Shaping a minibinder against a Wzt C-terminal domain

An arginine stood out at the binding site of the target, a Wzt C-terminal domain-containing protein from unclassified Candidatus Omnitrophota. Set in a strand beside a patch of hydrophobic side chains, it offered a 68-residue minibinder both backbone hydrogen bonds and a positive charge. All structures and outcomes described here were computed, and none was measured in an assay.

Target sequence: MNQPVPKANAMLVCDYVITEHGTKKKSLIGIFENIGTESFPFIHSALSVYIKLTDAMGSFKFRLELIHLSTQKLAGQGEIPSLVTLPSPLLSHELVFNLRGLRFSDPGDYEFRIYANDRIFGQKKFVVGLIRPENR

Starting binder sequence: GVYDFVAINDDDFDVDDATYEITVIDDDEDDDYVTYRVVVTNADGNTRTYTVRAPKDEDEIPIGVFKV

Here is the predicted structure of the unmutated complex.
């Protein structure tokens, strides 16, 4: 029996996500397409991956991968530690992955990939590179 | 849901089937953040310990591991 893959309605990287008390509305702060650093390797203190999804009902193992596209190497991965049960395919659901202390060893294009039961349903690219000092 | 992940940058640490022990170690009422100690124990019985500062939230945030 084929289980349908969720549909990713949005996938974004940002500095952090605020969840409003009471209303549960989310604000995505500092949506970005690139990270600048003065040297490699470096530790990025925090970033968030936000995913909005629909068309899902049942229990899902969610896994997030980070790929260094220039080398096609897996740069990191993590899995939500328990199955996530989604009650209705007509409702939207949000996943927020707050990643703390992530080491980047190389510049280049990176891509987060999101999997449900080992089937990919979304991706988001960003660039990590050296920043140019403006001081003289 | 909202899920916090500590990055494990150690190449020698296998995270398959790891278990997690999470302890609050600093919760100042005047601070908007809570400090957690996260002890990750892998299937081989080896451990790694991390400190996580996360914003205070109404709900507990499950903590996972992101293996670099």
């Amino acid at each position: 029996m084929n289980q349908p893959v969720p549909k990713a309605n949005a996938m974004l990287v940002c500095d952090y996500v605020i969840t409003e008390h009471g209303t549960k509305k989310k604000s995505l702060i500092g949506i970005f397409e690139n990270i600048g650093t003065e040297s490699f390797p470096f530790i990025h203190s925090a970033l968030s991956v936000y995913i909005k999804l629909t068309d899902a009902m049942g229990s899902f193992k969610f896994r997030l991968e980070l790929i260094h596209l220039s080398t096609q190497k897996l740069a990191g991965q993590g899995e939500i530690p328990s199955l996530v049960t989604l009650p209705s395919p007509l409702l939207s659901h949000e996943l927020v992955f707050n990643l703390r202390g992530l080491r980047f060893s190389d510049p280049g294009d990176y891509e987060f990939r999101i999997y449900a039961n080992d089937r990919i349903f979304g991706q988001k690219k960003f660039v990590v590179g050296l920043i140019r000092p403006e001081n003289r | 849901g909202v899920y916090d992940f500590v990055a494990i940058n150690d190449d020698d640490f296998d995270v398959d089937d790891a278990t997690y022990e999470i302890t609050v170690i600093d919760d100042d009422e005047d601070d908007d953040y809570v400090t957690y100690r996260v002890v990750v124990t892998n299937a081989d019985g080896n451990t790694r310990t991390y400190t996580v500062r996360a914003p205070k939230d109404e709900d507990e945030i499950p903590i996972g591991v992101f293996k670099v």

That arginine was the target's R100. The binder's first strand paired with the strand carrying it, with binder residues G1, Y3, F5 and A7 making backbone hydrogen bonds along target residues E94 to R100. The binder's D4 formed a salt bridge with R100, while N9 and D11, in the following loop, met the target's R103. In the binder's fifth strand, F66 rested on a group of target leucines and K67 paired with the backbone of the target's Q77. This binder was the first working design, and a swap was carried forward only if it improved the prediction.

Trial 1 made the swap R53A in the binder's fourth strand, and predicted engagement of the target was essentially unchanged. The backbone of R53 had hydrogen-bonded to the target's R100, whereas alanine kept no stable contact, and the binder's N9 also lost its bond to the backbone of target R103. Both bonds appeared dispensable, but with nothing gained, arginine stayed.

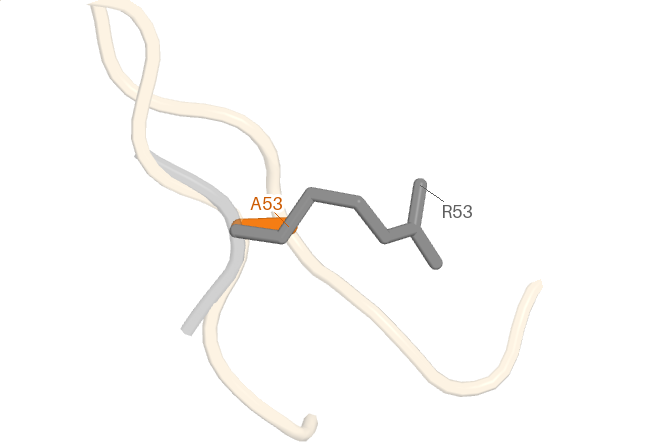
R53A, with the old binder laid onto the new pose and no target residue near enough to draw; close-ups show old side chains in gray, new ones in orange and any target residues in blue. Dashes in these pictures mark polar contacts in a single prediction; only those that persist from model to model count as bonds in the text.

Following Y3S in trial 2, the binder was expected to bind less tightly. The tyrosine had leaned on the target's I80 while its backbone paired with V96 and N98. The serine variant could not be placed reliably, suggesting that the strand pairing needed support from the ring.

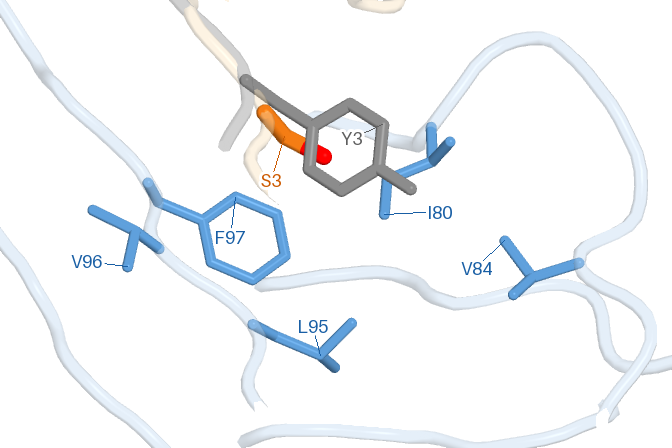
Y3S beside target residues I80, V84, L95, V96 and F97.

Trial 3 introduced V65I in the fifth strand and roughly matched the working design in predicted binding. Valine and isoleucine alike only grazed the target's Q77, G78 and E79, so the extra carbon apparently found little to do.

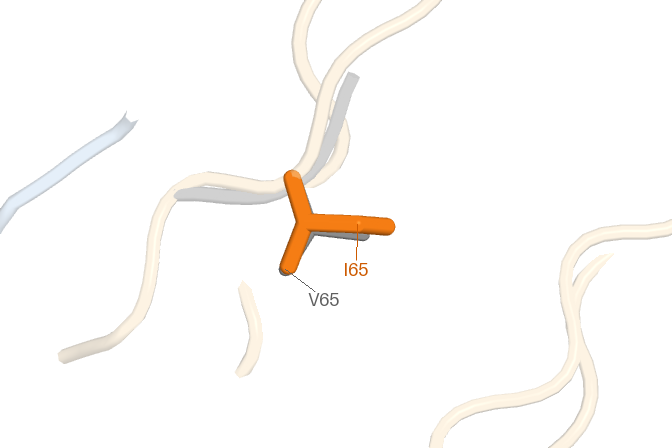
V65I, with no target residue near enough to draw.

For the N9Y variant of trial 4, modelled binding deteriorated. The loop asparagine had hydrogen-bonded to the backbone of the target's G101 and R103 and lain against R103. With tyrosine, no dependable binding mode emerged, probably because a bulky ring could not reproduce the bonds of a compact amide.

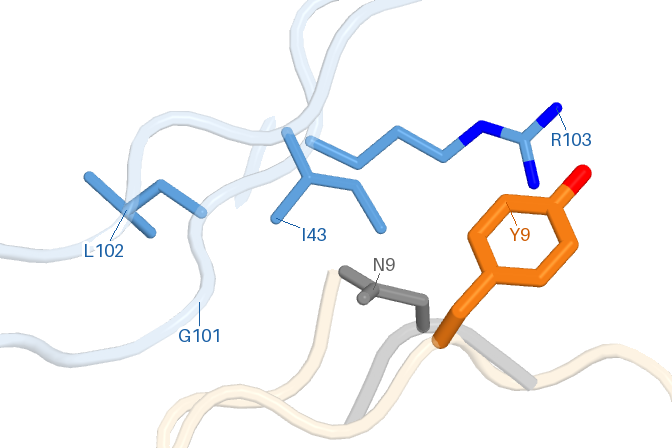
N9Y beside target residues I43, G101, L102 and R103.

Trial 5 combined F5Q, D59Q and F66T, and computed engagement waned sharply. F5 had covered the target's G78 to I80, F97 and L99, while F66 had met L64, L66, G76 to G78, L99 and L102. The binder's loop residue D59 had no lasting contact. Stripping both rings from a hydrophobic surface plausibly explained the variant's uncertain placement, although the individual effects could not be separated.

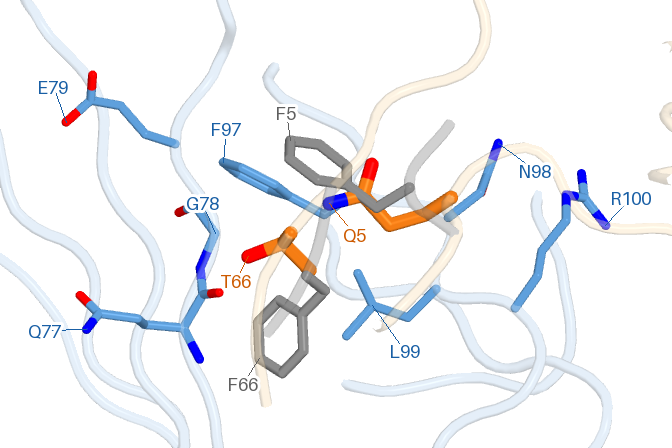
F5Q and F66T, with the variant laid onto the earlier pose, near target residues Q77 to E79 and F97 to R100.

After V6E, N9E and V65S in trial 6, the binder was predicted to bind far less tightly. V6, in the first strand, had only brushed the target's R100, and V65 was similarly peripheral, whereas N9 had bonded to the target's backbone. The new arrangement was unresolved. Losing the amide may have mattered, as may removing two valines, which favor strand structure.

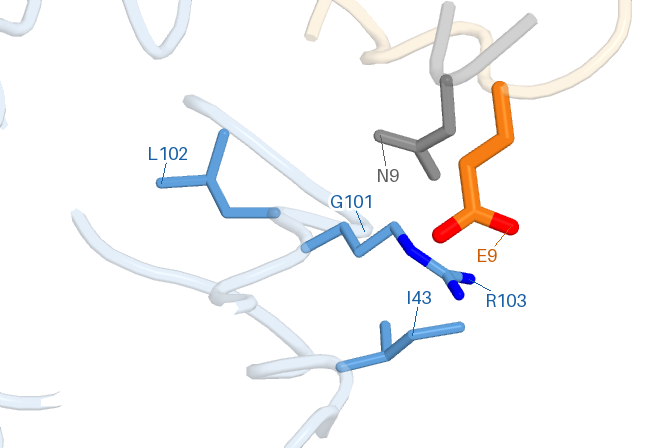
N9E beside target residues I43 and G101 to R103.

In trial 7, the set Y3H, F5R and F66Y fell far below the working design in predicted binding. All three original rings had faced the hydrophobic surface around the target's I80 and L99, and the variant had no trustworthy pose. Burying an imidazole, a charge or a hydroxyl there was likely costly, but no single swap could be blamed.

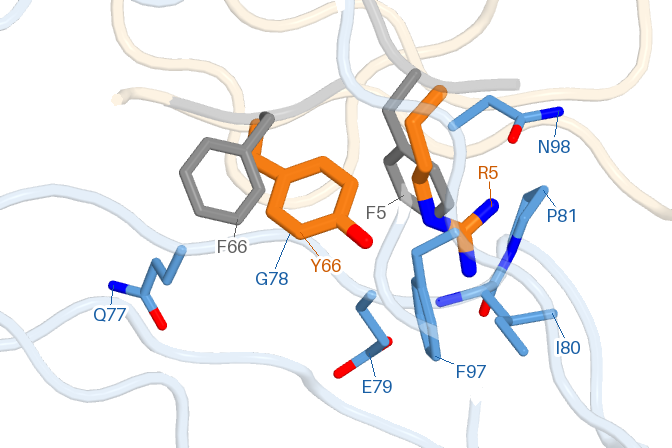
F5R and F66Y, with the variant laid onto the earlier pose, near target residues Q77 to P81, F97 and N98.

With Y3R in trial 8, computed binding worsened. The tyrosine's contact with the target's I80 gave way to an ill-defined complex. Since small serine and long arginine both fell short, the position seemed to need the broad nonpolar face of a ring more than mere reach.

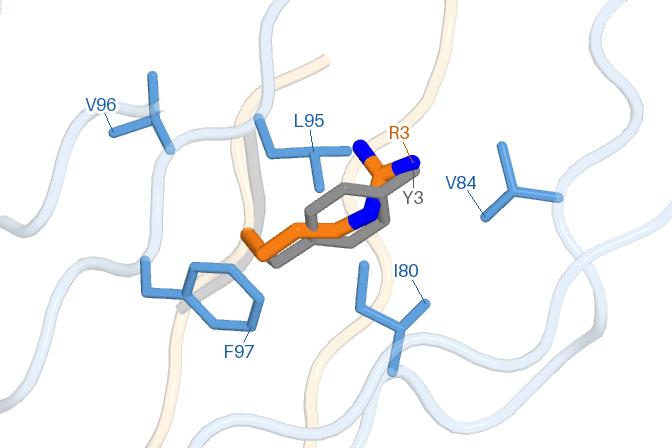
Y3R beside target residues I80, V84 and L95 to F97.

Trial 9 brought together G1W, D4Y and F66T, and predicted engagement dropped steeply. G1 had paired with the backbone of the target's E94 and V96, D4 had bonded to N98 and R100, and F66 had covered the leucine patch. The variant could not be positioned with confidence. Added bulk at the terminus, the lost charge and the lost phenyl ring could each have contributed.

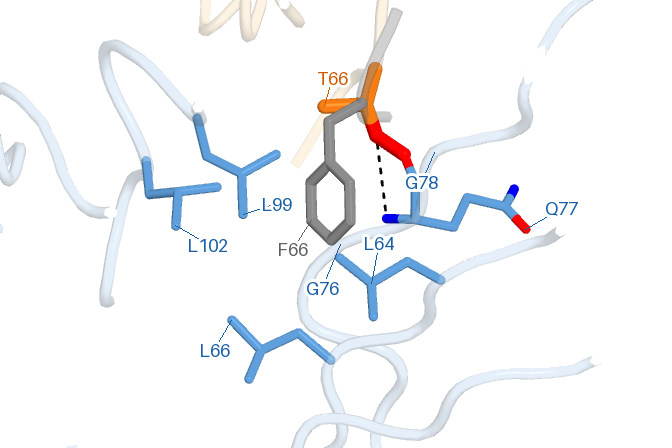
F66T among target residues L64, L66, G76 to G78, L99 and L102.

Following F66L alone in trial 10, the binder was expected to hold the target less tightly. Leucine preserved hydrophobic character, yet yielded no convincing pose. The flat phenyl ring had spanned both the target's leucines and its G76 to G78 stretch, where glycines leave the backbone exposed, and a smaller, branched side chain presumably could not do both.

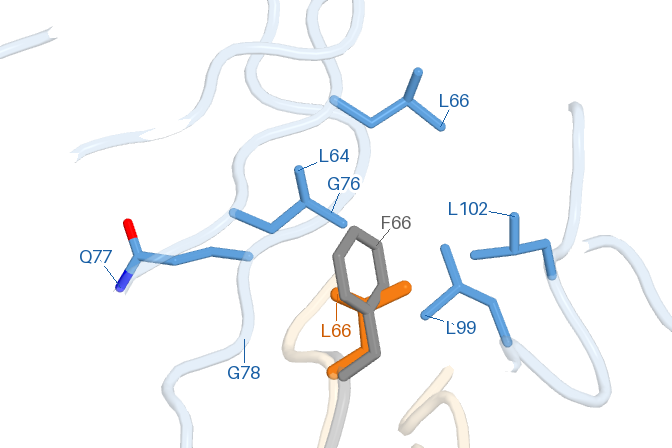
F66L among target residues L64, L66, G76 to G78, L99 and L102.

Trial 11 placed A54D in the fourth strand and came out about level with the working design in predicted affinity. Alanine had scarcely reached the target's R100, whereas aspartate formed a salt bridge with it. Surface ion pairs often repay little more than the cost of displacing water, which may be why this one earned no place in the design.

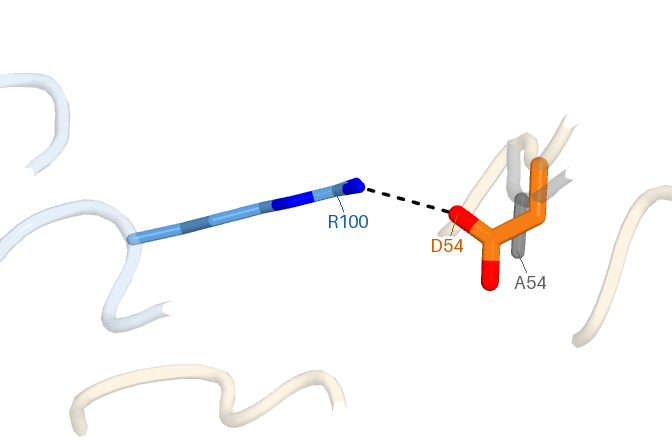
A54D and target residue R100, with the old binder laid onto the new pose.

For V2K in trial 12, modelled binding stayed much the same. Lysine kept this first-strand position's contact with the target's V96 and added hydrogen bonds to T19 and the backbone of V17. Restraining so flexible a side chain may have offset the gain, and valine was retained.

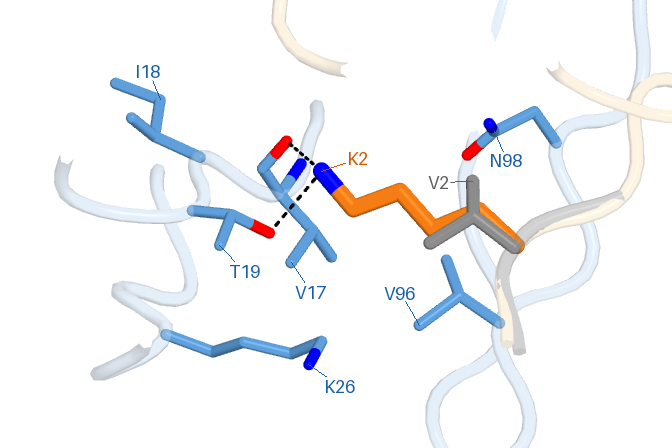
V2K near target residues V17 to T19, K26, V96 and N98.

Trial 13 tested N9Q, and predicted engagement weakened. Glutamine offered the same amide as asparagine on a side chain one carbon longer, but the complex became uncertain. Taken with N9Y, this suggested that the bonds to the target's G101 and R103 depended on exact reach as well as chemistry.

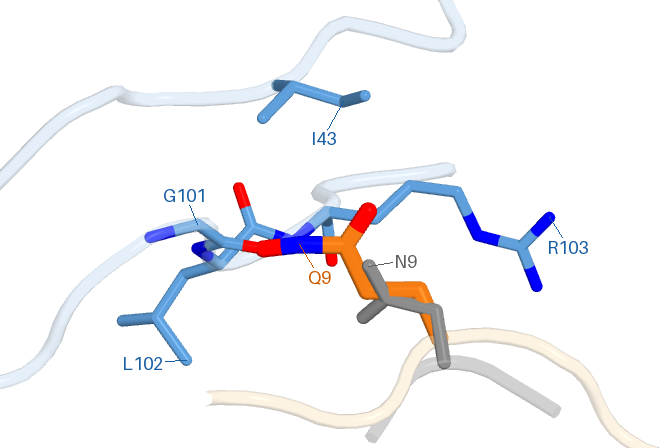
N9Q beside target residues I43 and G101 to R103.

After G1Y in trial 14, the binder was predicted to bind about as tightly as before. Tyrosine preserved the backbone pairing with the target's E94 and V96 and added contacts with V84, L86 and L95. The contacts did not explain why this extra packing brought no benefit, and glycine stayed.

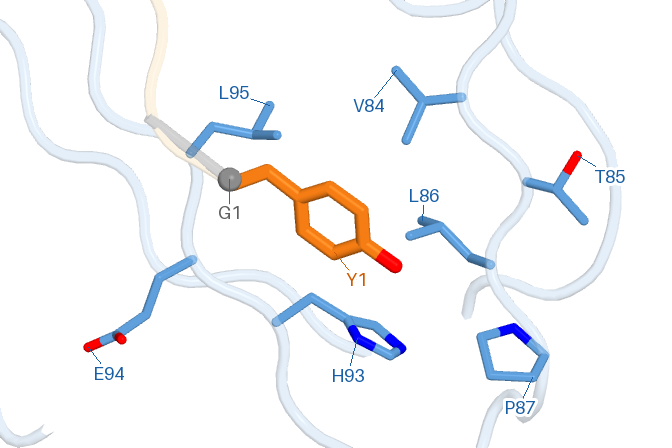
G1Y near target residues V84 to P87 and H93 to L95.

The swap F5L in trial 15 approximately equalled the working design in computed binding. Leucine gave up the target's G78, E79 and I80 but still met F97 and L99 and kept the backbone bonds to N98 and R100. Those retained contacts seemed sufficient, so position 5 tolerated a swap that position 66 had not. Phenylalanine remained in the working design.

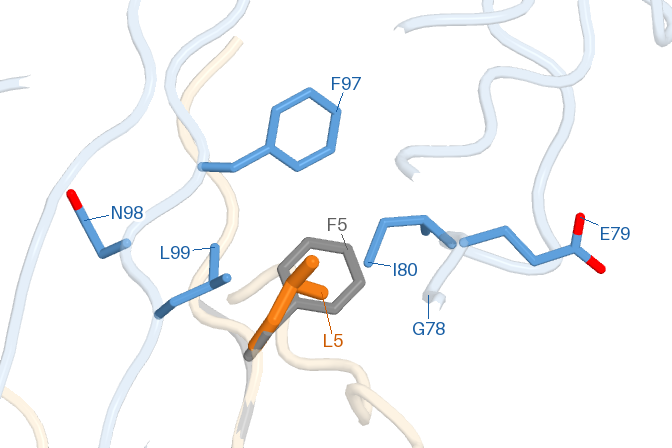
F5L beside target residues G78 to I80 and F97 to L99.

For the combination of F5V, N9A and E58D in trial 16, predicted binding declined. No reliable pose was found. Valine may have been too short to reach the target's F97 and L99 as leucine had, and alanine lacked the amide of N9. The binder's loop residue E58 had made no steady contact, but none of the three effects was isolated.

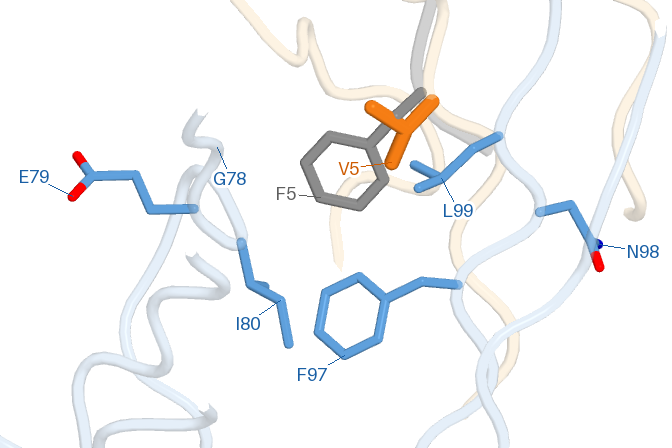
F5V beside target residues G78 to I80 and F97 to L99.

Trial 17 made the swap A7V in the first strand, and predicted engagement intensified. Alanine had touched the target's G101 and L102, whereas valine settled against L99 and L102. Binder positions 5 and 7 both lost their backbone bonds to the target's R100, and F66 lost contact with the target's L66. Better filling of the leucine patch apparently outweighed these losses, and the variant became the working design.

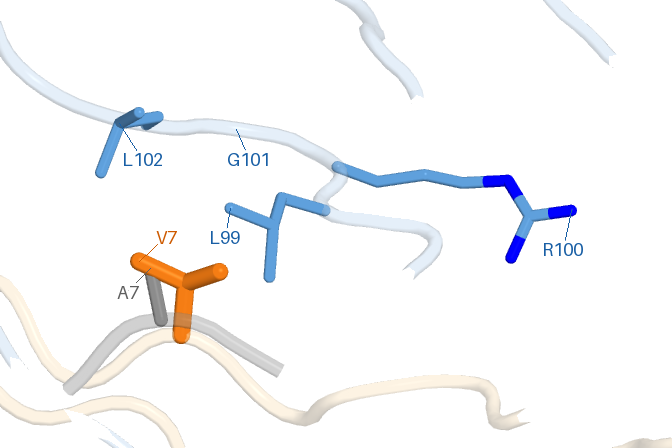
A7V beside target residues L99, R100, G101 and L102.

Following Y20I, V24E and V65I in trial 18, the binder was expected to bind more tightly than the A7V design. In the second strand, position 20 lost its faint contact with the target's E79 and P81, and position 24 had no stable contact before or after. I65 skimmed the target's Q77 to E79 as valine had, while the binder's V7 gained contact with R100. These small shifts did not clearly explain the improvement, and V65I alone had been neutral in the starting design. All three swaps were carried forward.

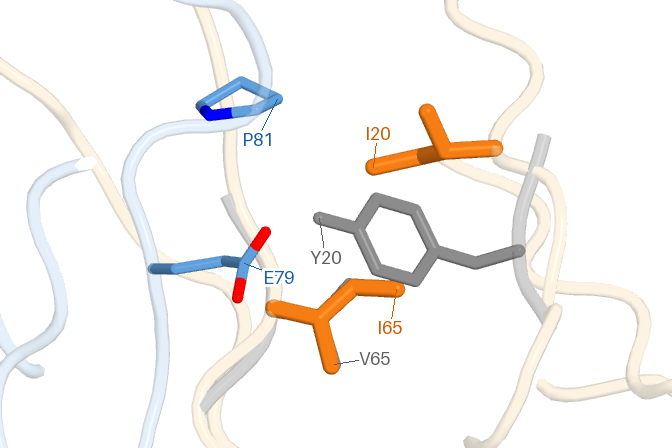
V65I and Y20I with target residues E79 and P81.

Trial 19 introduced P55D in the fourth strand and outperformed the working design in predicted binding. Proline had made no lasting contact, and aspartate only brushed the target's H21. The larger change came at the binder's E58, which now lay against the target's T19, hydrogen-bonded to H21 and formed a salt bridge with K24. Removing the rigid proline may have let the adjoining loop reach this polar patch. The swap was kept.

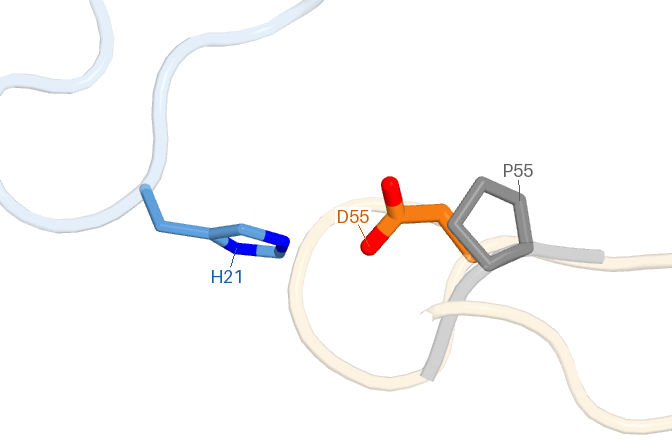
P55D beside target residue H21.

The best design thus carried A7V, Y20I, V24E, P55D and V65I. Its predicted binding was far better than that of the starting binder, and its interface was modelled with confidence.

Final binder sequence: GVYDFVVINDDDFDVDDATIEITEIDDDEDDDYVTYRVVVTNADGNTRTYTVRADKDEDEIPIGIFKV

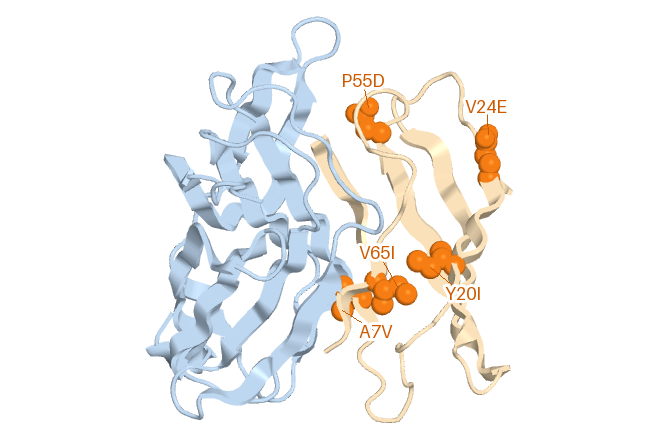
The whole final complex, with the target in pale blue, the binder in pale orange and side chains that differ from the start as orange spheres.

The predictions favored a binder that paired its first strand with the target's E94 to N98 and covered the neighboring hydrophobic surface. That meant tyrosine at binder position 3 against I80, phenylalanine or leucine at 5 against F97 and L99, valine at 7 against L99 and L102, and phenylalanine at 66 across the leucines and the G76 to G78 stretch. At the edges, they favored asparagine at 9 for the backbone of the target's G101 and R103, and aspartate in place of proline at 55, with the binder's E58 reaching the target's H21 and K24. They weighed against serine or arginine at 3, a longer side chain at 9, a smaller one at 66, and combinations that made the hydrophobic face polar. Extra contacts at binder positions 1, 2 and 54 were tolerated but brought no clear gain in predicted affinity.